The starting design is a helical minibinder of 83 residues, directed at the phosphatase-like domain of a beta-lactamase hydrolase-like protein from Microcoleaceae. Every structure and outcome described here is a computed prediction, and none has been measured experimentally.

Target sequence: MICVMTGPIFGRKQMFAVINDSLAIGSITDLTEINNIHKQGYQSLIDLCPTAEGNQLNAVDIEVQGLKYASVPVSPMNLNQGTLQTFCDTIDAAQKPIYVRCASGVRAAVMSLLMLADQEKWTEKQYLERRDALGIQHKPNCPIEAFAHQHFANRQN

Starting design: NRFRRIMRRIIEMVRRRSARLAREIRRLLRQNPDPEDFLRAAIRLLKSELHRERSPSMRRFIRRRIELFRVMLEQVRERQRQQ

Folding the sequences together gives this model.
């Protein structure tokens, strides 16, 4: 089910994991590898990196390959329900299958799994099981995971 | 011509960072009507520019341009193999 690519690419560890038939997440930034993702049938790339971070891809570089490009910047500074809603709306509007990326894959994974948790009515336990199955190591006090925890707590309202 | 439309977008992006480099690439496009010949020449130009460039941000920009043109070159070659 989960395909995680962990081999070195000239001294870098990159991640690509298929979530379902419509969605994959990862940290791939090399345009050659993104072209390979397109050749596998992916139609859209959603970029979660903010401009200031330096890891944001250029829309022209993606679009000339035949992929649709959308930017939904996610950072600790803008992490709220509005950002999650914008992400969900962007996924809904995008041509599928979609590749969602950020620098490490963590933001892409959390946003995607929270979206699915809402759509499929997962408990927080089920969310955590899917997160752990992706094999992504989360640091203690990770702001993105703190947001996820609060998201489930807020659903009680 | 789809290739020329794509190259106009790329050249405009380059012009915003370096008008001189954009002019050089535009010249190569005029001199090399065949896309493969153009892409090979453009990659050679960009490698030379990268060798001389000192600015880290401009070096990253040039590297990304080379990477893009390599992808485009492979796409052109794949199309030719399918003929």
């Amino acid at each position: 089910m989960i395909c995680v690519m962990t081999g070195p690419i000239f001294g870098r560890k990159q991640m690509f994991a298929v979530i379902n038939d419509s969605l994959a997440i990862g940290s791939i930034t090399d345009l050659t590898e993104i072209n390979n993702i397109h050749k596998q049938g992916y139609q859209s790339l959603i970029d979660l990196c903010p401009t200031a971070e330096g890891n944001q891809l250029n829309a022209v570089d993606i679009e000339v390959q035949g992929l649709k490009y959308a930017s939904v910047p996610v950072s600790p500074m803008n992490l709220n329900q509005g950002t999650l809603q914008t992400f969900c709306d962007t996924i809904d509007a995008a041509q599928k299958p979609i590749y969602v990326r950020c620098a490490s894959g963590v933001r892409a994974a959390v946003m995607s799994l929270l979206m699915l948790a809402d759509q499929e009515k997962w408990t927080e336990k089920q969310y955590l099981e899917r997160r752990d199955a992706l094999g992504i190591q989360h640091k203690p006090n990770c702001p993105i995971e703190a947001f996820a925890h609060q998201h489930f707590a807020n659903r009680q309202n | 011509n789809r290739f020329r439309r794509i190259m106009r977008r790329i050249i405009e992006m380059v012009r915003r960072r370096s008008a001189r480099l954009a002019r050089e690439i535009r010249r190569l496009l005029r001199q090399n009507p065949d896309p493969e010949d153009f892409l090979r020449a453009a990659i050679r130009l960009l490698k030379s520019e990268l060798h001389r460039e000192r600015s880290p941000s401009m070096r990253r920009f040039i590297r990304r341009r080379i990477e893009l043109f390599r992808v485009m070159l492979e796409q052109v070659r794949e199309r030719q193999r399918q003929q």

The binder sits on the target through helices 1 and 4. From helix 1, Ile6 rests on the target's Val64, while Arg9 and Met13 lie against its Val60, and Arg9 also pairs with its Glu63.

Along helix 4, Arg64 touches the target's Leu31 and hydrogen-bonds to its Thr29 backbone, and Arg65 forms a salt bridge with its Asp61. The binder's Glu67 lies against the target's Asp30, a like charge, and Leu31, whose backbone it hydrogen-bonds. Leu68 fits among the target's Leu31, Asp61 and Val64, and Val71 among its Leu31, Thr32, Asn35 and Gln65. Farther along, Gln75 hydrogen-bonds to the target's Asn35 and Glu78 pairs with its Lys39.

Each mutant carries substitutions in the binder and is compared with the running best, initially this design.

## Mutant 1: Glu67→Gly and Gln75→Pro

Together, Glu67→Gly and Gln75→Pro are predicted to be affinity-reducing. Gly67 gives up the contacts with the target's Asp30 and Leu31, and Pro75 loses the hydrogen bond to its Asn35. The binder's Arg64 and Leu68 also leave the target's Leu31. Both glycine and proline tend to destabilize helices, so either could be responsible.

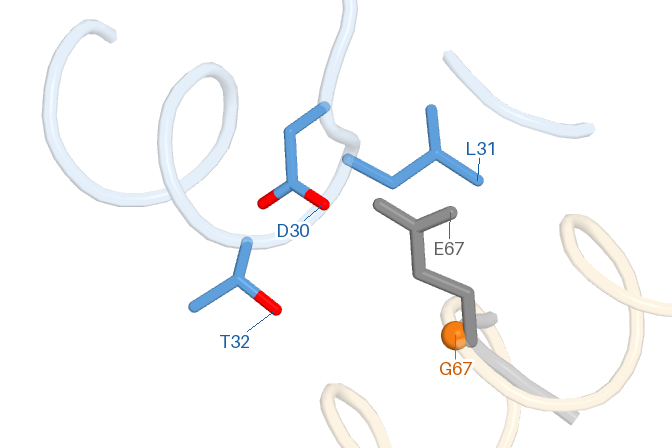
Glu67→Gly, with the old side chain in gray, the new residue in orange and the target's Asp30, Leu31 and Thr32 in blue. These views use one predicted model apiece and draw its polar contacts as dashes; the text counts only contacts that most of the models share.

## Mutant 2: Ile10→Gln

Modeling suggests that, upon Ile10→Gln, the binder loses affinity for the target. Ile10 only grazes the target's Val60 and Val64, whereas glutamine hydrogen-bonds to its Asp61. However, the binder's Arg9 loses its salt bridge and Met13 its packing, which suggests that a polar group here unsettles helix 1.

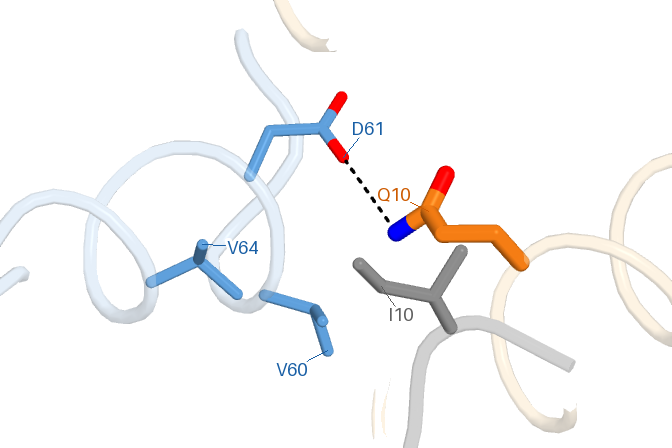
Ile10→Gln beside the target's Val60, Asp61 and Val64.

## Mutant 3: Arg65→Gln

The Arg65→Gln mutant is set against the running best, and its predicted binding is far inferior. The salt bridge to the target's Asp61 gives way to a glancing contact. Glutamine is shorter than arginine and uncharged, so it probably lacks both the reach and the attraction needed.

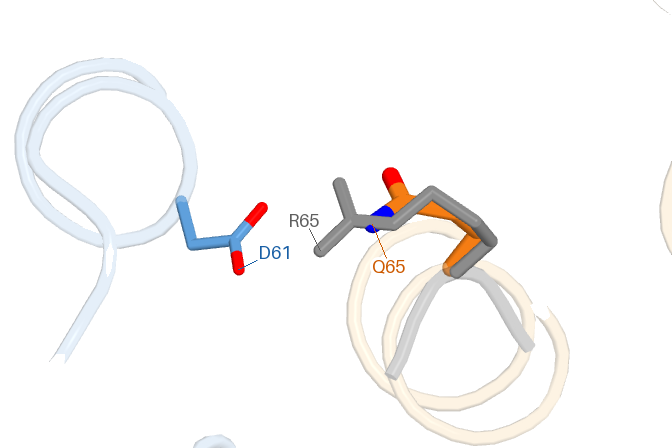
Arg65→Gln beside the target's Asp61.

## Mutant 4: Met13→Tyr and Leu68→Ser

With Met13→Tyr and Leu68→Ser, interaction with the target is expected to be disfavored. Tyr13 lies on the target's Asn58 instead of Val60. Ser68 hydrogen-bonds to the target's Asp61 but abandons leucine's packing against Leu31 and Val64. Losing that nonpolar surface is a plausible cost, although the substitutions cannot be judged separately.

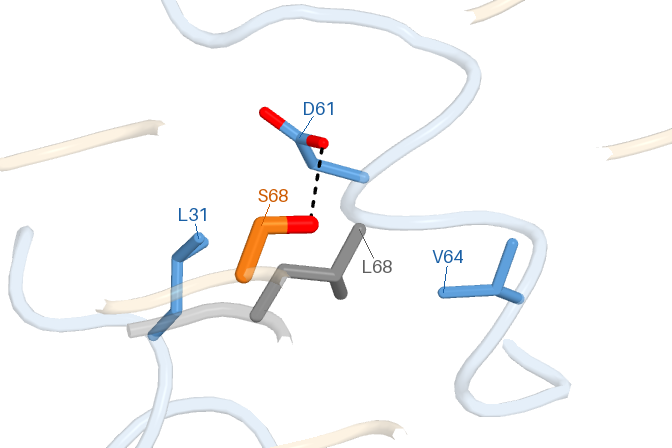
Leu68→Ser among the target's Leu31, Asp61 and Val64.

## Mutant 5: Leu68→Tyr

Leu68→Tyr is predicted to be strongly affinity-reducing. The model no longer places the binder with confidence, so there are no reliable new contacts to read. The space that leucine fills among the target's Leu31, Asp61 and Val64 may be too small for an aromatic ring.

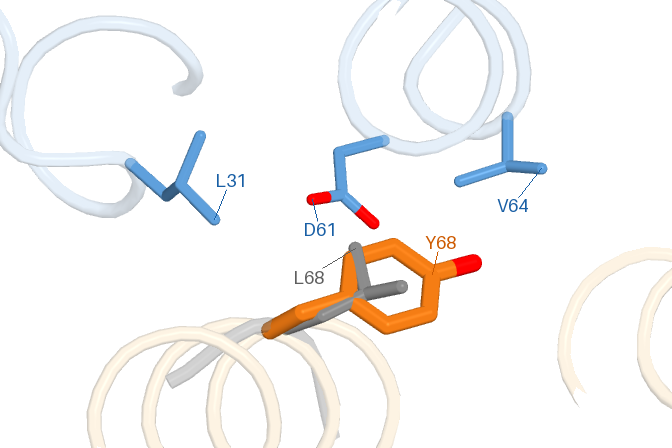
Leu68→Tyr among the target's Leu31, Asp61 and Val64.

## Mutant 6: Arg65→His

Upon Arg65→His, the modeled binder loses much of its affinity. Its position on the target becomes uncertain. Histidine is short and mostly uncharged at neutral pH, and is probably a poor replacement in the salt bridge with the target's Asp61.

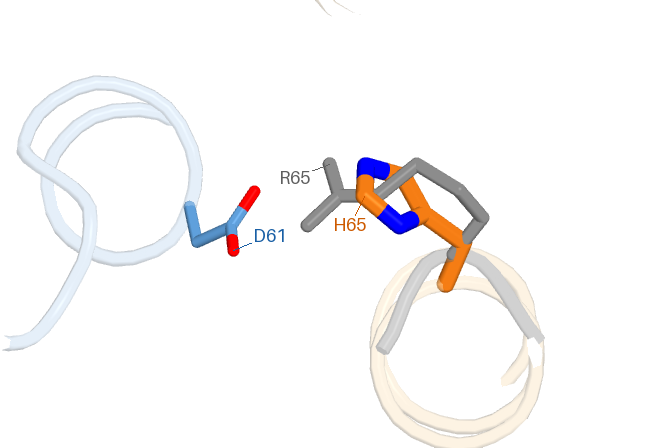
Arg65→His with the target's Asp61.

## Mutant 7: Glu67→Lys

Set against the running best, Glu67→Lys shows inferior predicted binding. Lysine turns the repulsion with the target's Asp30 into a salt bridge and still touches Leu31, but the hydrogen bond to the Leu31 backbone disappears. A backbone NH needs an acceptor, which lysine's side chain lacks, and that loss may outweigh the new charge pair.

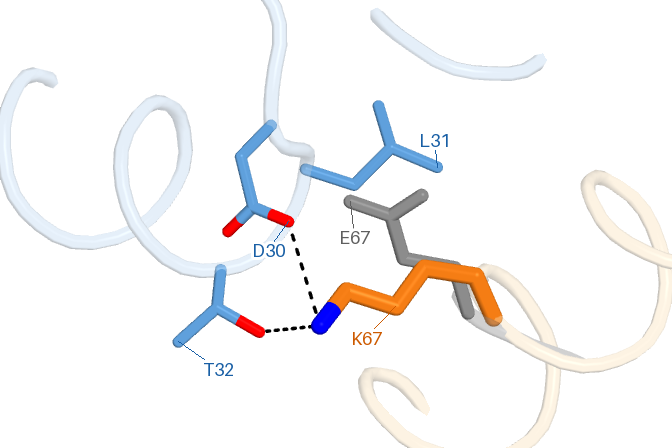
Glu67→Lys beside the target's Asp30, Leu31 and Thr32.

## Mutant 8: Glu67→Arg

Under Glu67→Arg, interaction is expected to be strongly disfavored. Like lysine, arginine pairs with the target's Asp30 and touches Leu31 without bonding to its backbone. In both mutants, the binder's Arg64 also leaves the target's Thr29 and Leu31. The contacts do not explain why arginine fares worse.

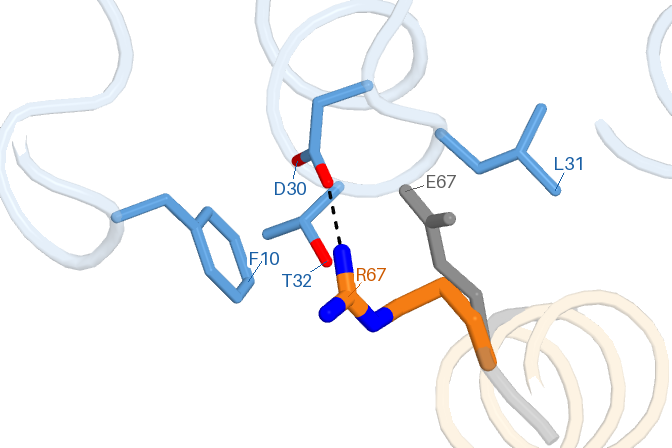
Glu67→Arg with the target's Phe10, Asp30, Leu31 and Thr32.

## Mutant 9: Val71→Phe

The prediction classes Val71→Phe as affinity-reducing. The ring keeps the target's Asn35 and Gln65 and reaches its Val64, but loses Leu31 and Thr32. The whole binder shifts, and its Ile6 and Arg64 lose their original contacts. Phenylalanine appears too bulky for valine's place.

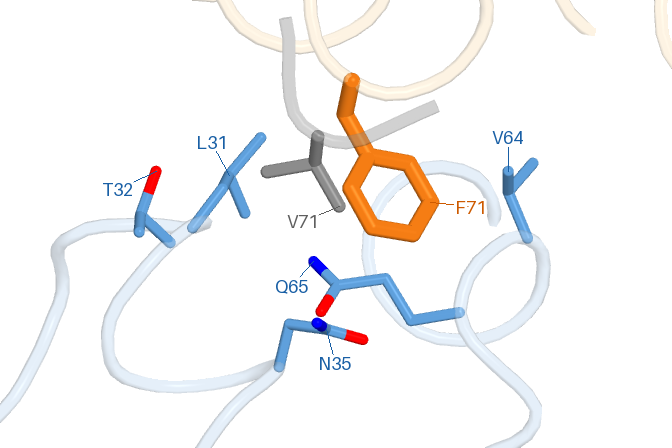
Val71→Phe among the target's Leu31, Thr32, Asn35, Val64 and Gln65.

## Mutant 10: Arg26→Gln

Modeling suggests that, upon Arg26→Gln, the binder retains its affinity. This position lies on helix 2, where neither side chain makes lasting contact with the target. The starting design remains the running best.

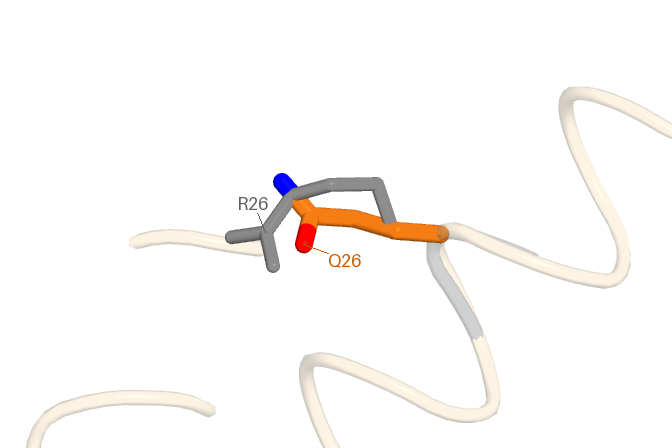
Arg26→Gln, with the old binder laid onto the new pose and no target residue near enough to draw.

## Mutant 11: Arg9→Ser

The Arg9→Ser mutant is nearly indistinguishable from the running best in predicted binding. Serine loses the salt bridge to the target's Glu63 and only brushes its Val60. The hydrogen bonds from the binder's Arg64 and Gln75 also lapse, so these interactions all seem dispensable. The substitution is not kept.

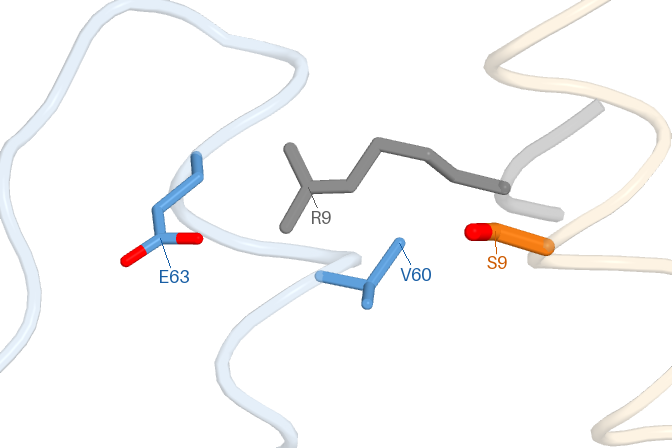
Arg9→Ser beside the target's Val60 and Glu63.

## Mutant 12: Glu67→Met

With Glu67→Met, the modeled interaction is strongly disfavored. Methionine removes the like charge but merely skims the target's Asp30, Leu31 and Thr32, and the backbone hydrogen bond is lost. The binder's Met13 and Arg64 lose contacts too. A nonpolar side chain seems ill suited to this partly polar patch.

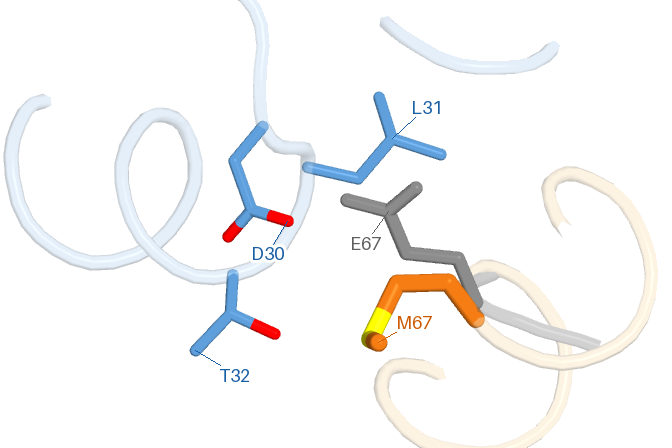
Glu67→Met beside the target's Asp30, Leu31 and Thr32.

## Mutant 13: Arg65→Val

Arg65→Val is computed to be strongly affinity-reducing. No dependable placement of the binder emerges. Short, nonpolar valine has nothing to offer the target's Asp61, which again suggests that the salt bridge anchors the complex.

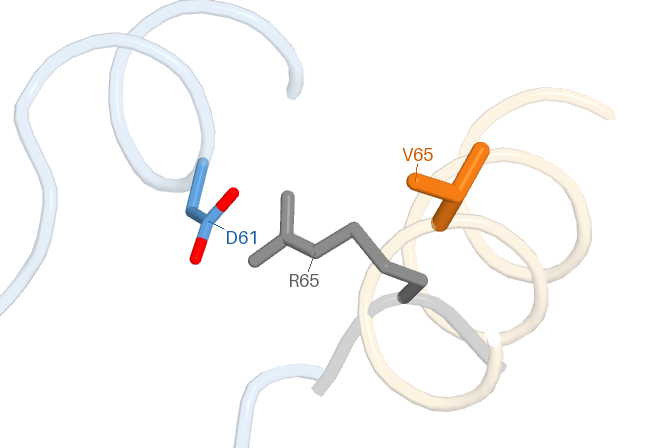
Arg65→Val with the target's Asp61.

## Mutant 14: Glu67→Gln

Modeling suggests that, upon Glu67→Gln, the binder gains affinity. Glutamine preserves the packing on the target's Asp30 and Leu31 and the bond to the Leu31 backbone, while replacing the repulsion from Asp30 with a hydrogen bond. Its amide has nearly the shape of glutamate's carboxylate but can donate as well as accept, which probably explains the gain.

The binder's Val71 leaves the target's Leu31, and Arg64 trades the target's Thr29 and Leu31 for its Gln56 backbone. Losing the original Arg64 contacts is therefore unlikely to explain the earlier results at position 67 by itself. This mutant becomes the running best.

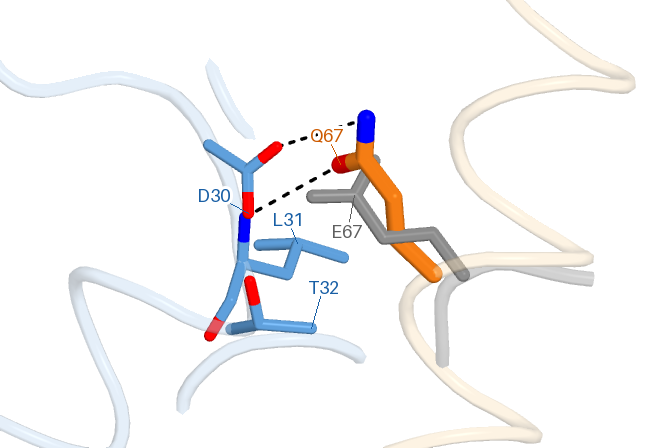
Glu67→Gln beside the target's Asp30, Leu31 and Thr32.

## Mutant 15: Arg65→Lys and Met72→Gln

The mutant carrying Arg65→Lys and Met72→Gln is inferior to the new running best in predicted binding. Lysine keeps the salt bridge with the target's Asp61. Met72, which packs against the target's Val64 in the running best, gives way to a glutamine that bonds to that residue's backbone. Either the lost packing or lysine's different geometry could account for the decline.

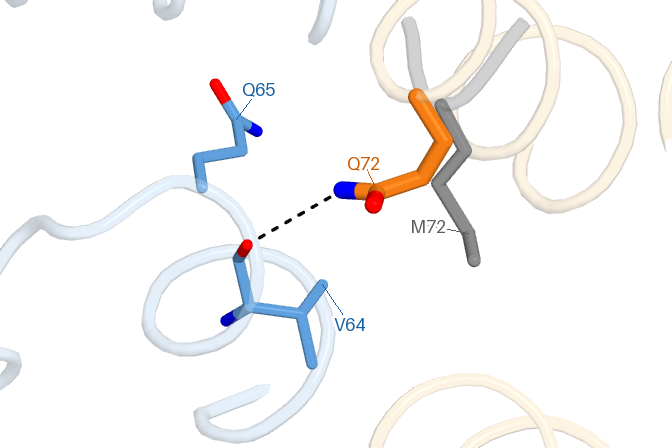
Met72→Gln beside the target's Val64 and Gln65.

## Mutant 16: Arg65→Thr

Under Arg65→Thr, interaction is expected to be strongly disfavored. Threonine makes no lasting contact, and the binder's Arg64 takes over the pairing with the target's Asp61. Meanwhile, Met13 loses its contact with the target's Asn58, and Gln67 its packing on the target's Asp30. A charge supplied from the neighboring position apparently cannot compensate.

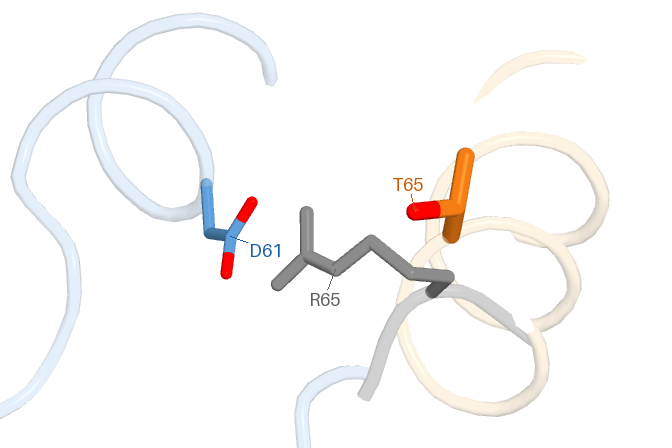
Arg65→Thr beside the target's Asp61.

## Mutant 17: Arg9→Phe and Arg64→Met

Together, Arg9→Phe and Arg64→Met are predicted to be affinity-enhancing. Phe9 gives up the target's Val60 and Glu63 and finds no lasting partner. Met64 exchanges the bond to the target's Gln56 backbone for packing on its Leu31, and the binder's Gln75 gains a bond to the target's Val64 backbone. Nonpolar contact with Leu31 is a plausible benefit, but this pair alone cannot assign the credit. Both substitutions enter the running best.

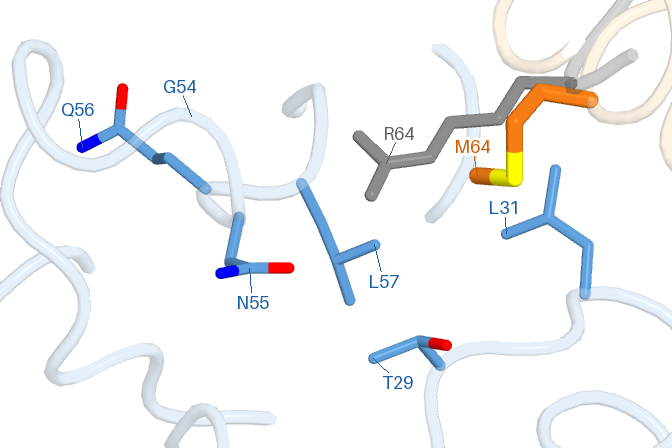
Arg64→Met with the target's Thr29, Leu31, Gly54, Asn55, Gln56 and Leu57.

## Mutant 18: Phe9→Arg and Arg60→Lys

Upon Phe9→Arg and Arg60→Lys, the modeled binder retains about the same affinity. Arg9 recovers its contacts with the target's Val60 and Glu63. Lys60 brushes the target's Gly54 and Asn55, much as arginine brushed Gly54. Unless the effects cancel, position 9 matters little, which points to Met64 as the source of the preceding gain. Neither substitution is kept.

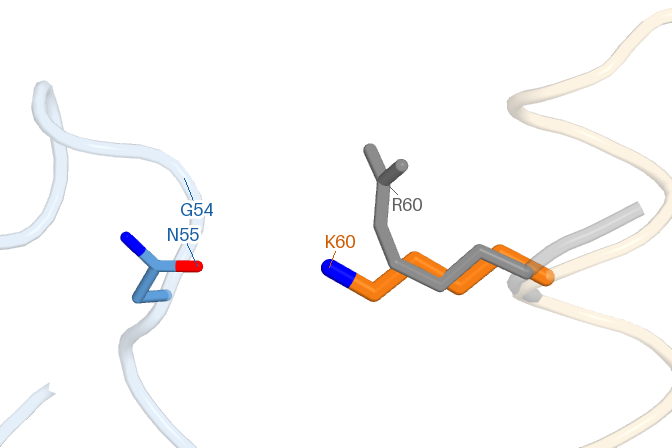
Arg60→Lys beside the target's Gly54 and Asn55.

## Mutant 19: Met13→Ser and His51→Ala

Set against the running best, the mutant with Met13→Ser and His51→Ala shows inferior predicted binding. Serine loses methionine's packing on the target's Asn58. Position 51, on helix 3, has no stable contact before or after. The lost packing is the more visible cause, although an effect of Ala51 on the fold cannot be excluded.

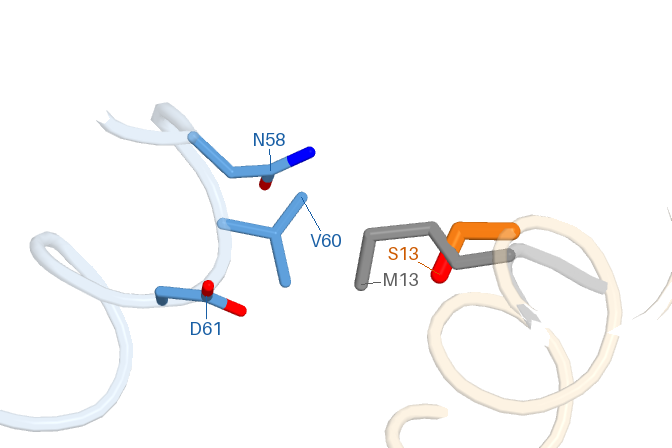
Met13→Ser near the target's Asn58, Val60 and Asp61.

## The final design

The best design overall is mutant 17, which carries Arg9→Phe, Arg64→Met and Glu67→Gln. Its predicted binding is far better than that of the starting design, and its interface is modeled with confidence.

Final design: NRFRRIMRFIIEMVRRRSARLAREIRRLLRQNPDPEDFLRAAIRLLKSELHRERSPSMRRFIRMRIQLFRVMLEQVRERQRQQ

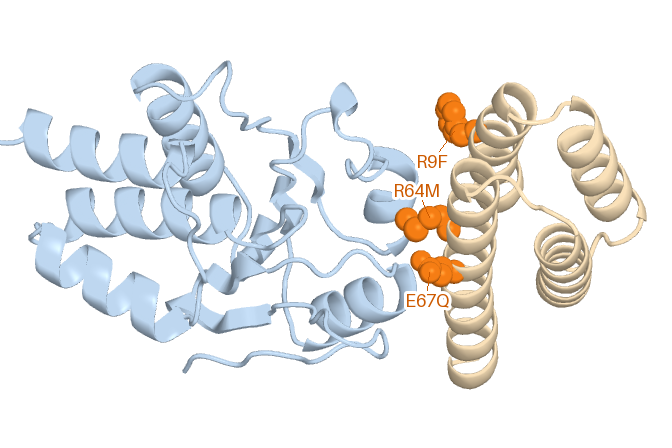
The final complex, with the target in pale blue, the binder in pale orange and the side chains that differ from the start as orange spheres.

## What the target wants

The predictions favor an interface carried by helix 4, with two well-matched polar residues. Position 65 calls for a long, positive side chain, preferably arginine, to pair with the target's Asp61. Position 67 favors glutamine, which hydrogen-bonds to both the target's Asp30 and its Leu31 backbone.

Around them, the models favor nonpolar side chains of moderate size. Met64 and Leu68 cover the target's Leu31, Leu68 and Met72 meet its Val64, and Val71 fits against its Thr32, Asn35 and Gln65. At the edges, Met13 rests on the target's Asn58, Glu74 pairs with its Lys39, and Gln75 bonds to its Val64 backbone, although none of these is tested alone. Positions 9 and 26 appear tolerant.

The predictions argue against short or uncharged residues at binder position 65, positive or nonpolar ones at 67, aromatic rings at 68 and 71, and glutamine in place of Ile10. On this target, a new salt bridge or hydrogen bond is unlikely to help if it costs packing or the bond to the Leu31 backbone.